The target is the C-terminal domain of AlkX, an HTH-type transcriptional regulator from *Mycobacterium riyadhense*, and the binder is an antibody Fv with a heavy chain (HC) and a light chain (LC). The structures and outcomes described here are all model predictions, not experimental results.

Target sequence: MRNFLTDLDRLIEPLEDPEEMIVEGFVFTQHAARSHRLLQRMIESEPELALPWFTVQGAPIITEATEFLAARVARDADESRSTPELLATAEIVVRLIVSFSLTSKVIIDLDDDESTRTFARRYFVPMLVVPESADTPMKARHPLPT

Starting binder, HC then LC: VH: DVQLQESGPSLVKPSQTLSLTCSVTGDSITIYYLSWIRKFPGNRLEYMGYVNKKGNTNYNPSLKSRISITRDTSKNQYYLDLNSVTTEDTATYYCANGRYQYWGQGTLVTVSA VL: DIVLTQSPATLSVTPGNSVSLSCRASQSVASALHWYQQKSHESPRLLIKAGNFLASGIPSRFSGSGSGTDFTLSINSVETEDFGMYFCQQSFSSVPTFGGGTKLEIK

Computed backbone of the complex, before any changes:
Amino acid sequence: MRNFLTDLDRLIEPLEDPEEMIVEGFVFTQHAARSHRLLQRMIESEPELALPWFTVQGAPIITEATEFLAARVARDADESRSTPELLATAEIVVRLIVSFSLTSKVIIDLDDDESTRTFARRYFVPMLVVPESADTPMKARHPLPT
Amino acid sequence: DVQLQESGPSLVKPSQTLSLTCSVTGDSITIYYLSWIRKFPGNRLEYMGYVNKKGNTNYNPSLKSRISITRDTSKNQYYLDLNSVTTEDTATYYCANGRYQYWGQGTLVTVSA
Amino acid sequence: DIVLTQSPATLSVTPGNSVSLSCRASQSVASALHWYQQKSHESPRLLIKAGNFLASGIPSRFSGSGSGTDFTLSINSVETEDFGMYFCQQSFSSVPTFGGGTKLEIK
């Protein structure tokens, strides 16, 4: 878990745009889950060995991931949202990510990176960050005389 | 490889507006947030506010009635205006990106009669 | 506003020894606590992101620990270039705040 979060942090470090950070972070997470050979073999062949860690024993994983996500989206979240509300929203997103990693697709298709980006942009980004407004002042004051 | 540089007057009279410019140079890195932070005598740091690349702003409530942060994307310049200054606004002013990895060198602004 | 209290205010150390600096938040900031170094006449330099992630280009003798309200910056085997001010900063609330700083000086 810690190595995964370290790699994820390195990936998103240069991504200052909150939408891009969330979208690419989700793509990375889905890719890591799909390419983890031991985890995938256990889910497919021996689910009784893997599933407890993500379900009945999953609180530590969900807590750590929730705090990781919340810490990185807090600036862009709705300012009226209390600390408990931000953490709850982050937990909901984390639980959905875990669910998508464990269950074969039903209607939502996350098989490739572009489908994953489209989903994250449409559903996760609005949950975590405030939509931007076009009416913010655009004109700067004049520079100092030379 | 991003560089930030503050510029503006080093001396401002009380009741005037303090106006500073942050110029951004360097390859291919898009600054999404440009933040202003100041350091008072005595080493206290204060977040002032930011503007993002879409023009949305966030201001420290302690400054909300006096501060304006704007940008000119064609010049890669960002501007701080702080109205009605007093001697308590004497500080070193920095611009920084949103995660505070890149900072300008800072500019000392003294407010005195 | 979330108040960050740093201690000690000043820490004297002989190069080669290790030190720990404390930052306490008035309420939980989860892991959204960052550490900066500032030397005289220089800009702040990011050391530790989000509690314990080392920033790019920072020597591994720097490390961070803690979450919630109690955070520690550790410097293993202090070098002469490490002397200066150290600040913590929280990004959990919409108004970021900084600690008052710890001055690390030569003993």

Numbering runs sequentially along each chain as shown.

The site poses a mixed chemical problem. Acidic target residues (Asp9, Glu13, Glu16, Asp17, Asp76, Glu79, Glu132) sit among arginines (Arg2, Arg72, Arg75), with greasy patches around Leu5, Phe68 and Leu87. A binder has to answer both charges and still bury some hydrophobic surface. The starting design was the first baseline.

## HC Tyr32, Tyr33 and Tyr100

This variant combined three swaps: HC tyrosine 32 to leucine, HC tyrosine 33 to lysine and HC tyrosine 100 to tryptophan. Tyr32 packed on the target's Glu16, Asp17 and Pro18, with a backbone hydrogen bond to Glu16. Tyr33 packed on Arg75 and hydrogen-bonded to Asp76, while Tyr100 had no steady contact.

Flagging this triple swap: predicted to bind less tightly than the baseline, which stayed in place. The model could not place the new side chains with confidence. Losing two contacting tyrosines at once may explain the drop, but the swaps cannot be separated.

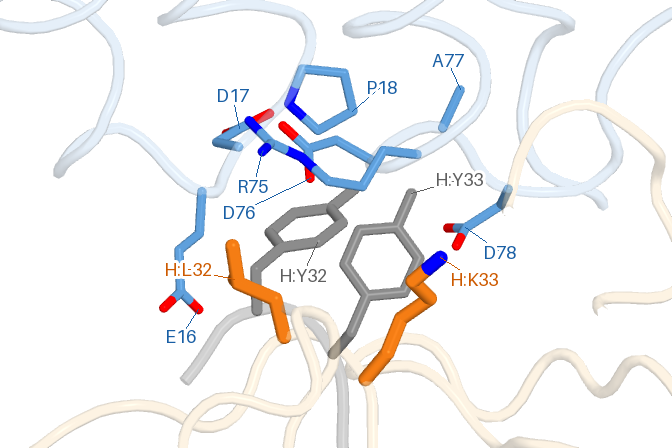
Close-up of HC Tyr33 to lysine and Tyr32 to leucine near target residues Glu16, Asp17, Pro18, Arg75 and Asp76, with the old side chains gray, the new ones orange and the target blue. In every panel, a dashed line is a polar contact in that particular model; a bond that most other predictions lack is treated as absent in the text.

## HC Arg99 to phenylalanine

HC arginine 99 to phenylalanine changed a CDR-H3 residue that made only light contact with the target's Glu13, Leu15, Glu16, Met21 and Arg75.

Let's talk about this swap: it was predicted to hurt binding badly, so the baseline was kept. No reliable pose emerged. Phenylalanine carries no positive charge to offer Glu13 and Glu16, which is a plausible reason.

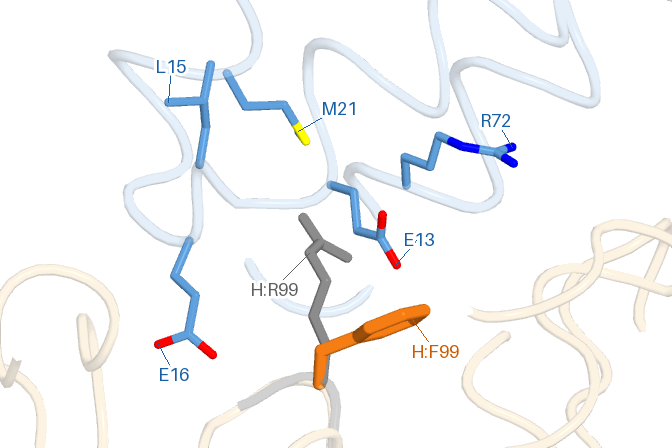
Close-up of HC Arg99 to phenylalanine, laid onto the earlier design's pose, near target residues Glu13, Leu15, Glu16, Met21 and Arg72.

## HC Tyr33 to tryptophan

HC tyrosine 33 to tryptophan was tried alone. The tyrosine packed on the target's Arg75 and hydrogen-bonded to Asp76.

Compared with the baseline, the variant's predicted binding was judged equivalent, and it was not carried forward. Trp33 packed on Glu16, Pro18, Arg75 and Asp76, but the hydrogen bond to Asp76 was gone. The wider aromatic surface probably made up for the lost bond.

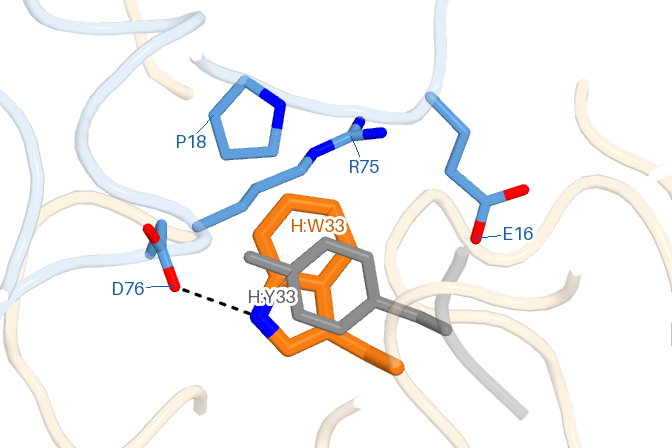
Close-up of HC Tyr33 to tryptophan near target residues Glu16, Pro18, Arg75 and Asp76.

## HC Gly55 and LC Ser31

Two swaps came together: HC glycine 55 to asparagine and LC serine 31 to tyrosine. Gly55 brushed the target's Thr136 and Pro137, and Ser31 lightly touched Glu67, Phe68 and Ala71.

According to the prediction, the pair made the binder much worse at holding the target, and the baseline stood. Neither new residue could be placed confidently. Both swaps added bulk, so crowding is a fair guess, though which one did the harm is unknown.

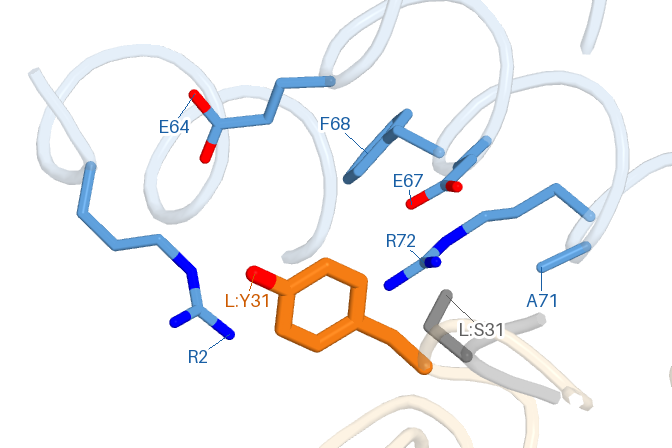
Close-up of LC Ser31 to tyrosine near target residues Arg2, Glu64, Glu67, Phe68, Ala71 and Arg72.

## LC Asn52 to glycine

LC asparagine 52 to glycine, in CDR-L2, removed a side chain that hydrogen-bonded to the target's Arg2. The residue's backbone made a second hydrogen bond to Arg2.

The predicted outcome was a large gain in binding to the target, and this variant became the new baseline. Gly52 kept the backbone bond, while the backbones of LC Gly51 and Ala50 gained hydrogen bonds to Arg2 and Arg72. The smaller residue may have let the loop settle closer to these arginines.

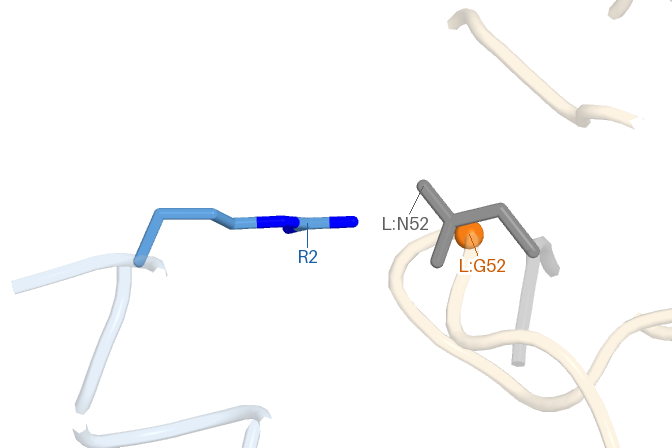
Close-up of LC Asn52 to glycine near target residue Arg2.

## HC Tyr32 and LC Gly51

The next variant paired HC tyrosine 32 to arginine with LC glycine 51 to methionine. Tyr32 packed on the target's Glu16, Asp17 and Pro18, and Gly51 made its backbone hydrogen bond to Arg2.

Status of the pair: affinity was predicted to fall far below the baseline, which was retained. There was no trustworthy pose to interpret. An arginine facing Glu16 and Asp17 looks reasonable on charge alone, so methionine's bulk in the tight CDR-L2 loop is one suspect, but the two effects were not isolated.

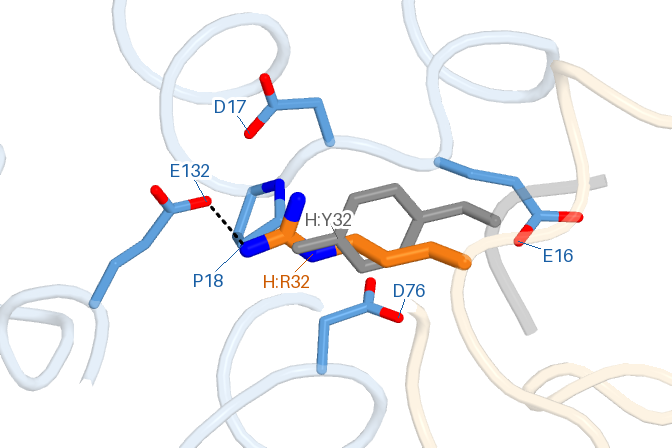
Close-up of HC Tyr32 to arginine near target residues Glu16, Asp17, Pro18, Asp76 and Glu132.

## HC Arg99 to tyrosine

HC arginine 99 to tyrosine returned to CDR-H3. In the current baseline, the arginine side chain hydrogen-bonded to the backbone of the target's Ile12 and Leu15.

Flagging this swap: predicted to be much looser than the baseline, which did not change. The tyrosine had no dependable pose. Like phenylalanine, it lacks arginine's positive charge, and its hydroxyl evidently did not compensate in the model.

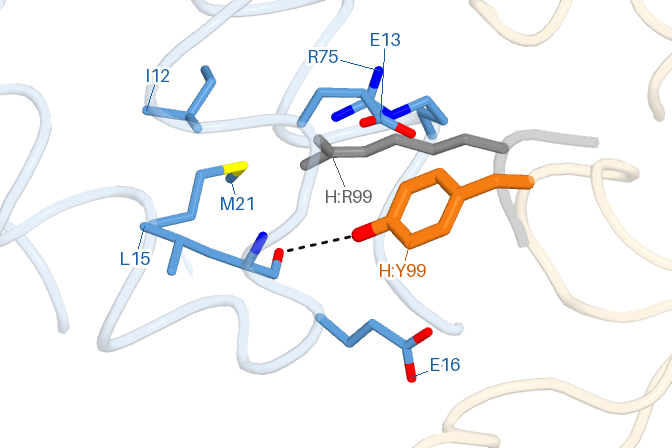
Close-up of HC Arg99 to tyrosine near target residues Ile12, Glu13, Leu15, Glu16, Met21 and Arg75.

## LC Gly51 and Phe53

Here LC glycine 51 to arginine was joined by LC phenylalanine 53 to tyrosine. Gly51 gave a backbone hydrogen bond to the target's Arg2, and Phe53 packed on Arg2, Leu5, Thr6, Asp9 and Phe68.

Let's talk about the pair: it was predicted to hurt binding severely, and the baseline stayed. The new side chains could not be placed reliably. A large side chain at position 51 is again a likely burden, although the change at Phe53 may have contributed.

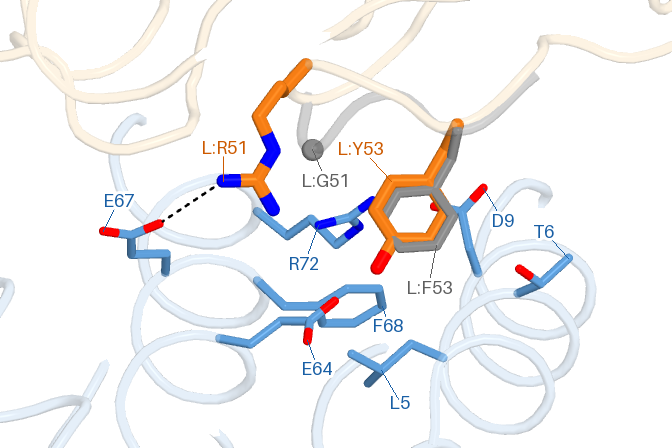
Close-up of LC Phe53 to tyrosine and Gly51 to arginine near target residues Leu5, Thr6, Asp9, Phe68 and Arg72.

## LC Ala30 and Phe92

This variant carried LC alanine 30 to valine and LC phenylalanine 92 to leucine. Ala30 packed on the target's Glu67, and Phe92 packed on Thr83 and Leu87.

Set against the baseline, its predicted binding was judged better, and it became the new baseline. Val30 packed on both Glu67 and Leu87, Leu92 only grazed Ala74, Thr83 and Leu86, and the whole pose shifted. Valine's extra hydrophobic surface against Leu87 may have helped, but the credit belongs to the pair.

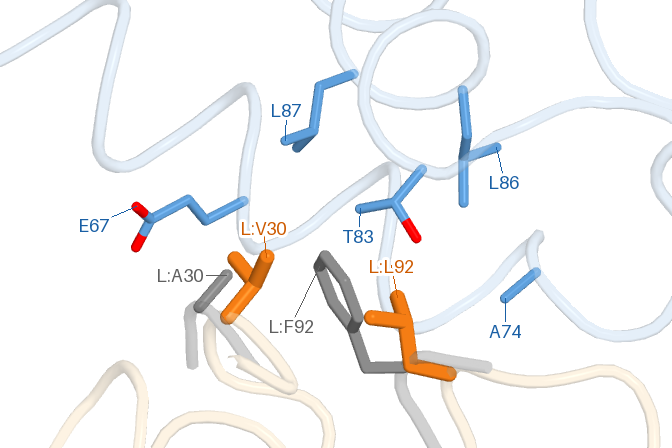
Close-up of LC Phe92 to leucine and Ala30 to valine near target residues Glu67, Ala74, Thr83, Leu86 and Leu87.

## LC Leu54 and Pro96

LC leucine 54 to arginine and LC proline 96 to serine were tried together. Neither original residue had a steady contact with the target.

According to the prediction, the swaps made the binder no better or worse at holding the target, so the baseline remained. Neither new residue gained a steady contact, which fits the flat result.

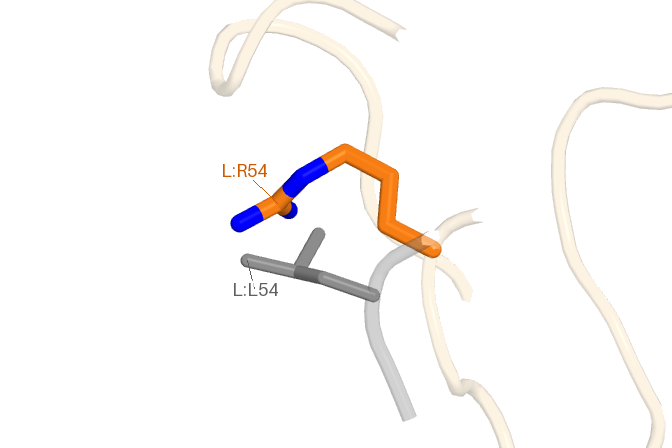
Close-up of LC Leu54 to arginine, with no target residue close enough to be drawn.

## HC Thr30 and LC Val95

HC threonine 30 to serine came with LC valine 95 to proline. Thr30 just reached the target's Glu16, and Val95 had no steady contact.

The predicted outcome was no real change in binding, and the baseline was kept. Ser30 still grazed Glu16 and Pro95 touched nothing steadily. LC Ser94 lost its packing on Glu79, apparently at little cost.

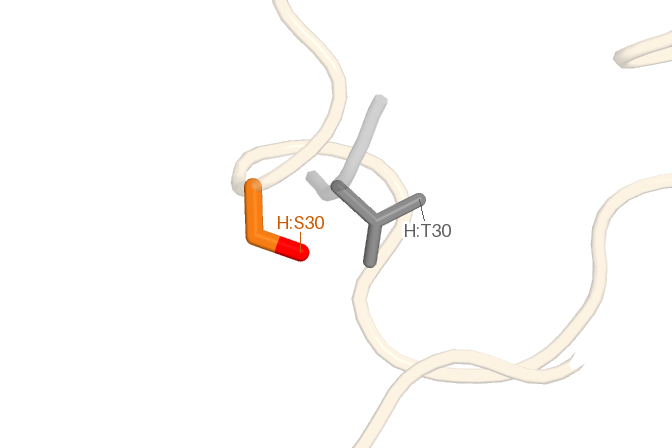
Close-up of HC Thr30 to serine, with no target residue close enough to be drawn.

## LC Lys49 and Ser91

The swaps were LC lysine 49 to histidine and LC serine 91 to glycine. Lys49 formed salt bridges with the target's Asp9 and Glu13, and Ser91 lightly touched Ala71 and Ala74.

Status of the pair: affinity was predicted to be diminished, and the baseline held. His49 hydrogen-bonded to Asp9 and packed on Glu13. The pose shifted, and HC Lys54 lost its salt bridge with Glu132. Histidine, often uncharged, is probably a weaker partner for two acids, though glycine 91 may share the blame.

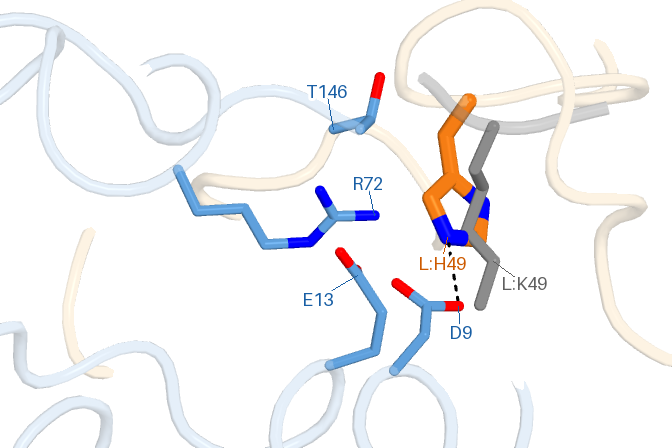
Close-up of LC Lys49 to histidine near target residues Asp9, Glu13, Arg72 and Thr146.

## HC Gln101 to tyrosine

HC glutamine 101 to tyrosine replaced a CDR-H3 side chain that packed on the target's Glu13.

Flagging this swap: predicted to be looser than the baseline, which stayed. Tyr101 found no steady contact, and HC Arg99 lost hydrogen bonds to the backbone of Ile12 and Glu13. The bulky ring may have disturbed its neighbor.

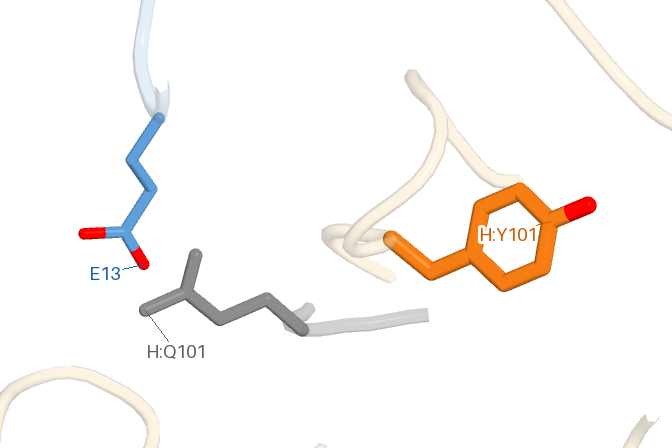
Close-up of HC Gln101 to tyrosine near target residue Glu13.

## HC Gln101 and LC Val95

HC glutamine 101 to arginine was combined with LC valine 95 to proline. Gln101 packed on the target's Glu13, and Val95 had no steady contact.

Let's talk about the pair: it was not predicted to change binding, and the baseline was retained. Arg101 added a salt bridge with Glu13, but the pose shifted. HC Tyr33 lost its hydrogen bond to Asp76, and HC Arg99 lost one to the backbone of Glu13. These losses may have cancelled the gain in charge pairing.

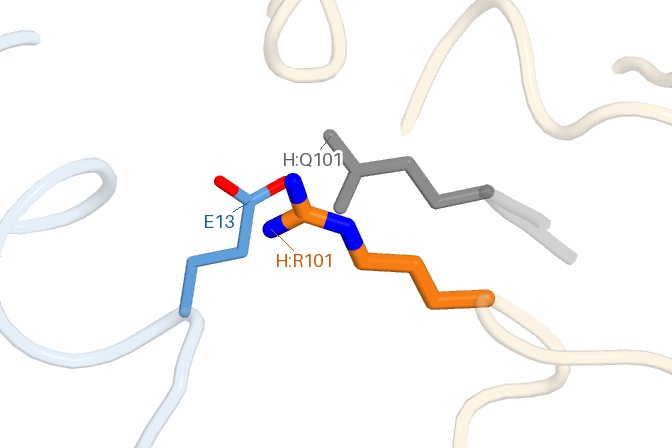
Close-up of HC Gln101 to arginine near target residue Glu13.

## HC Ser28, LC Val95 and LC Pro96

Three swaps came together: HC serine 28 to valine, LC valine 95 to proline and LC proline 96 to serine. None of the original residues had a steady contact with the target.

Measured against the baseline in the model, its binding was judged better, and it became the new baseline. Ser96 hydrogen-bonded to Asp76 through both backbone and side chain, and HC Tyr47 packed on Asp76 and Ala77. Serine's small polar side chain suits an acid, yet the same proline-to-serine swap had been neutral beside a different partner, so the gain belongs to the combination.

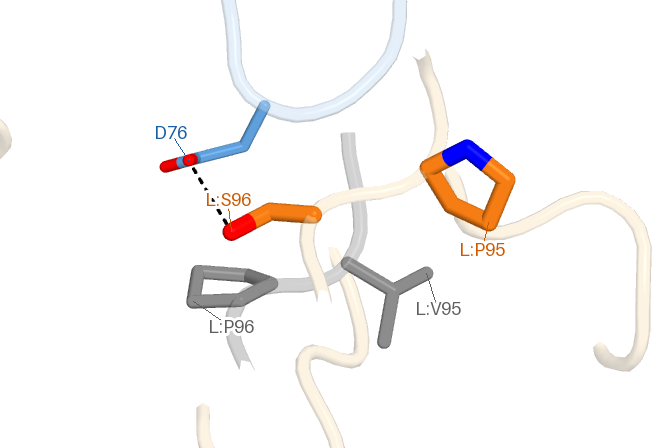
Close-up of LC Pro96 to serine and Val95 to proline near target residue Asp76.

## HC Ile31, Tyr33 and Tyr59

This variant held HC isoleucine 31 to lysine, HC tyrosine 33 to serine and HC tyrosine 59 to arginine. Ile31 grazed the target's Glu16. Tyr33 packed on Pro18 with a backbone hydrogen bond to Glu16, and Tyr59 grazed Ala77.

According to the prediction, the trio made the binder worse at holding the target, and the baseline stood. Arg59 formed a salt bridge with Asp135, as did HC Lys53 with Asp17. However, Ser33 only brushed Glu16, and HC Tyr32 lost its packing on Asp17 and Pro18. The lost aromatic contact probably outweighed the new charge pairs.

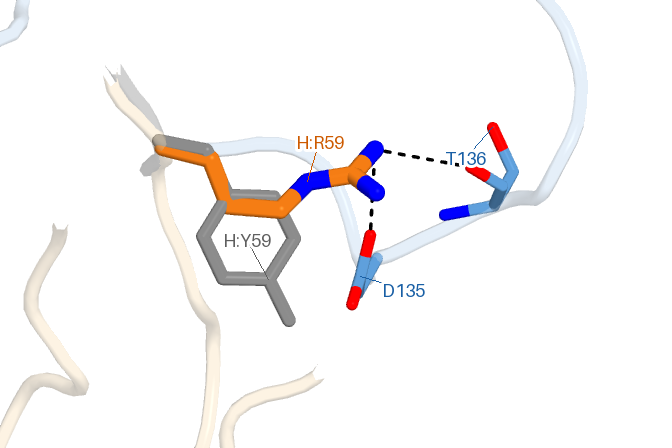
Close-up of HC Tyr59 to arginine, with the old binder laid onto the new pose, near target residues Asp135 and Thr136.

## LC Ser56 and Ser94

LC serine 56 to aspartate was paired with LC serine 94 to glycine. Ser56 hydrogen-bonded to the target's Glu13 through backbone and side chain. Ser94 packed on Ala77 and Asp78, and its side chain hydrogen-bonded to the backbone of Asp78.

The predicted outcome was a loss of binding to the target, so the baseline was unchanged. Asp56 and Gly94 kept only light contacts, and HC Lys64 lost its salt bridge with Glu79. Placing aspartate beside Glu13 probably added repulsion, though the glycine swap may also have cost something.

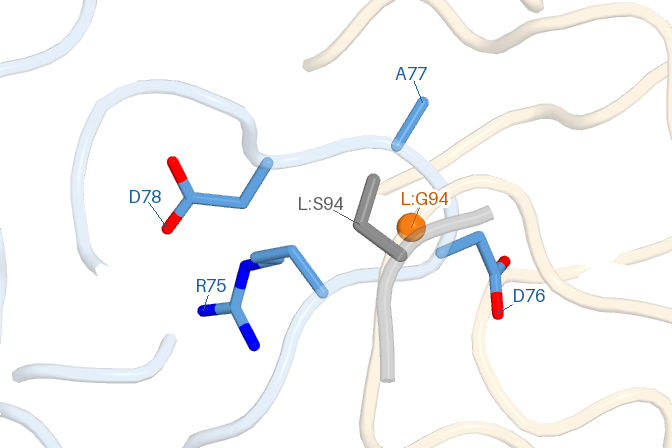
Close-up of LC Ser94 to glycine near target residues Arg75, Asp76, Ala77 and Asp78.

## The design that came through

The best design was the variant with HC Val28, LC Pro95 and LC Ser96, built on the earlier LC Gly52, Val30 and Leu92 swaps. It was predicted to bind far better than the start.

Final binder, HC then LC: VH: DVQLQESGPSLVKPSQTLSLTCSVTGDVITIYYLSWIRKFPGNRLEYMGYVNKKGNTNYNPSLKSRISITRDTSKNQYYLDLNSVTTEDTATYYCANGRYQYWGQGTLVTVSA VL: DIVLTQSPATLSVTPGNSVSLSCRASQSVVSALHWYQQKSHESPRLLIKAGGFLASGIPSRFSGSGSGTDFTLSINSVETEDFGMYFCQQSLSSPSTFGGGTKLEIK

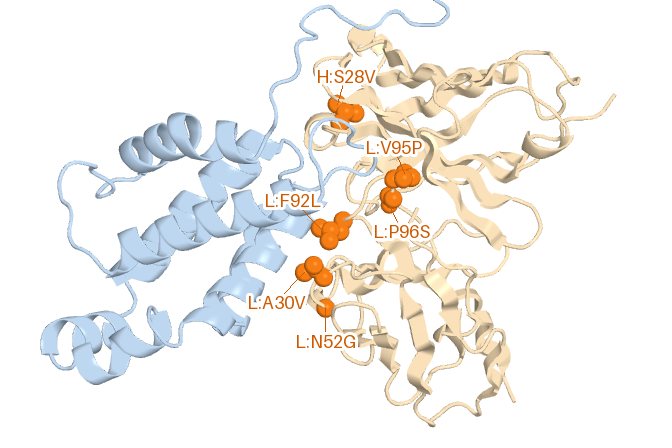
The whole final complex, with the target pale blue, the binder pale orange and the side chains that differ from the start shown as orange spheres.

## What this target wants from a binder

The predictions favor keeping arginine at HC 99, where both aromatic replacements failed on their own. HC 101 wants a side chain that can lie against Glu13: glutamine served, arginine was tolerated in a pair, and tyrosine did worse. At HC 33 a large aromatic looks best, since tryptophan matched tyrosine, while the variants with lysine or serine there lost ground alongside other swaps. HC Tyr32 also seems worth keeping, with the same caveat.

On the light chain, the clearest lesson is glycine at 52, which favored backbone contacts with Arg2 and Arg72. Glycine at 51 looks equally worth protecting, because both variants with bulky residues there fell sharply, though never in isolation. Lysine at 49 suits Asp9 and Glu13, and Phe53 fills the greasy patch near Leu5 and Phe68. Small polar serines at 56, 94 and 96 suit the edge running from Glu13 to Asp78, with the evidence for each still tied to companion swaps.

What to avoid is added negative charge beside Glu13, bulk in the tight CDR-L2 loop, and trading aromatic packing near Pro18 for charge alone.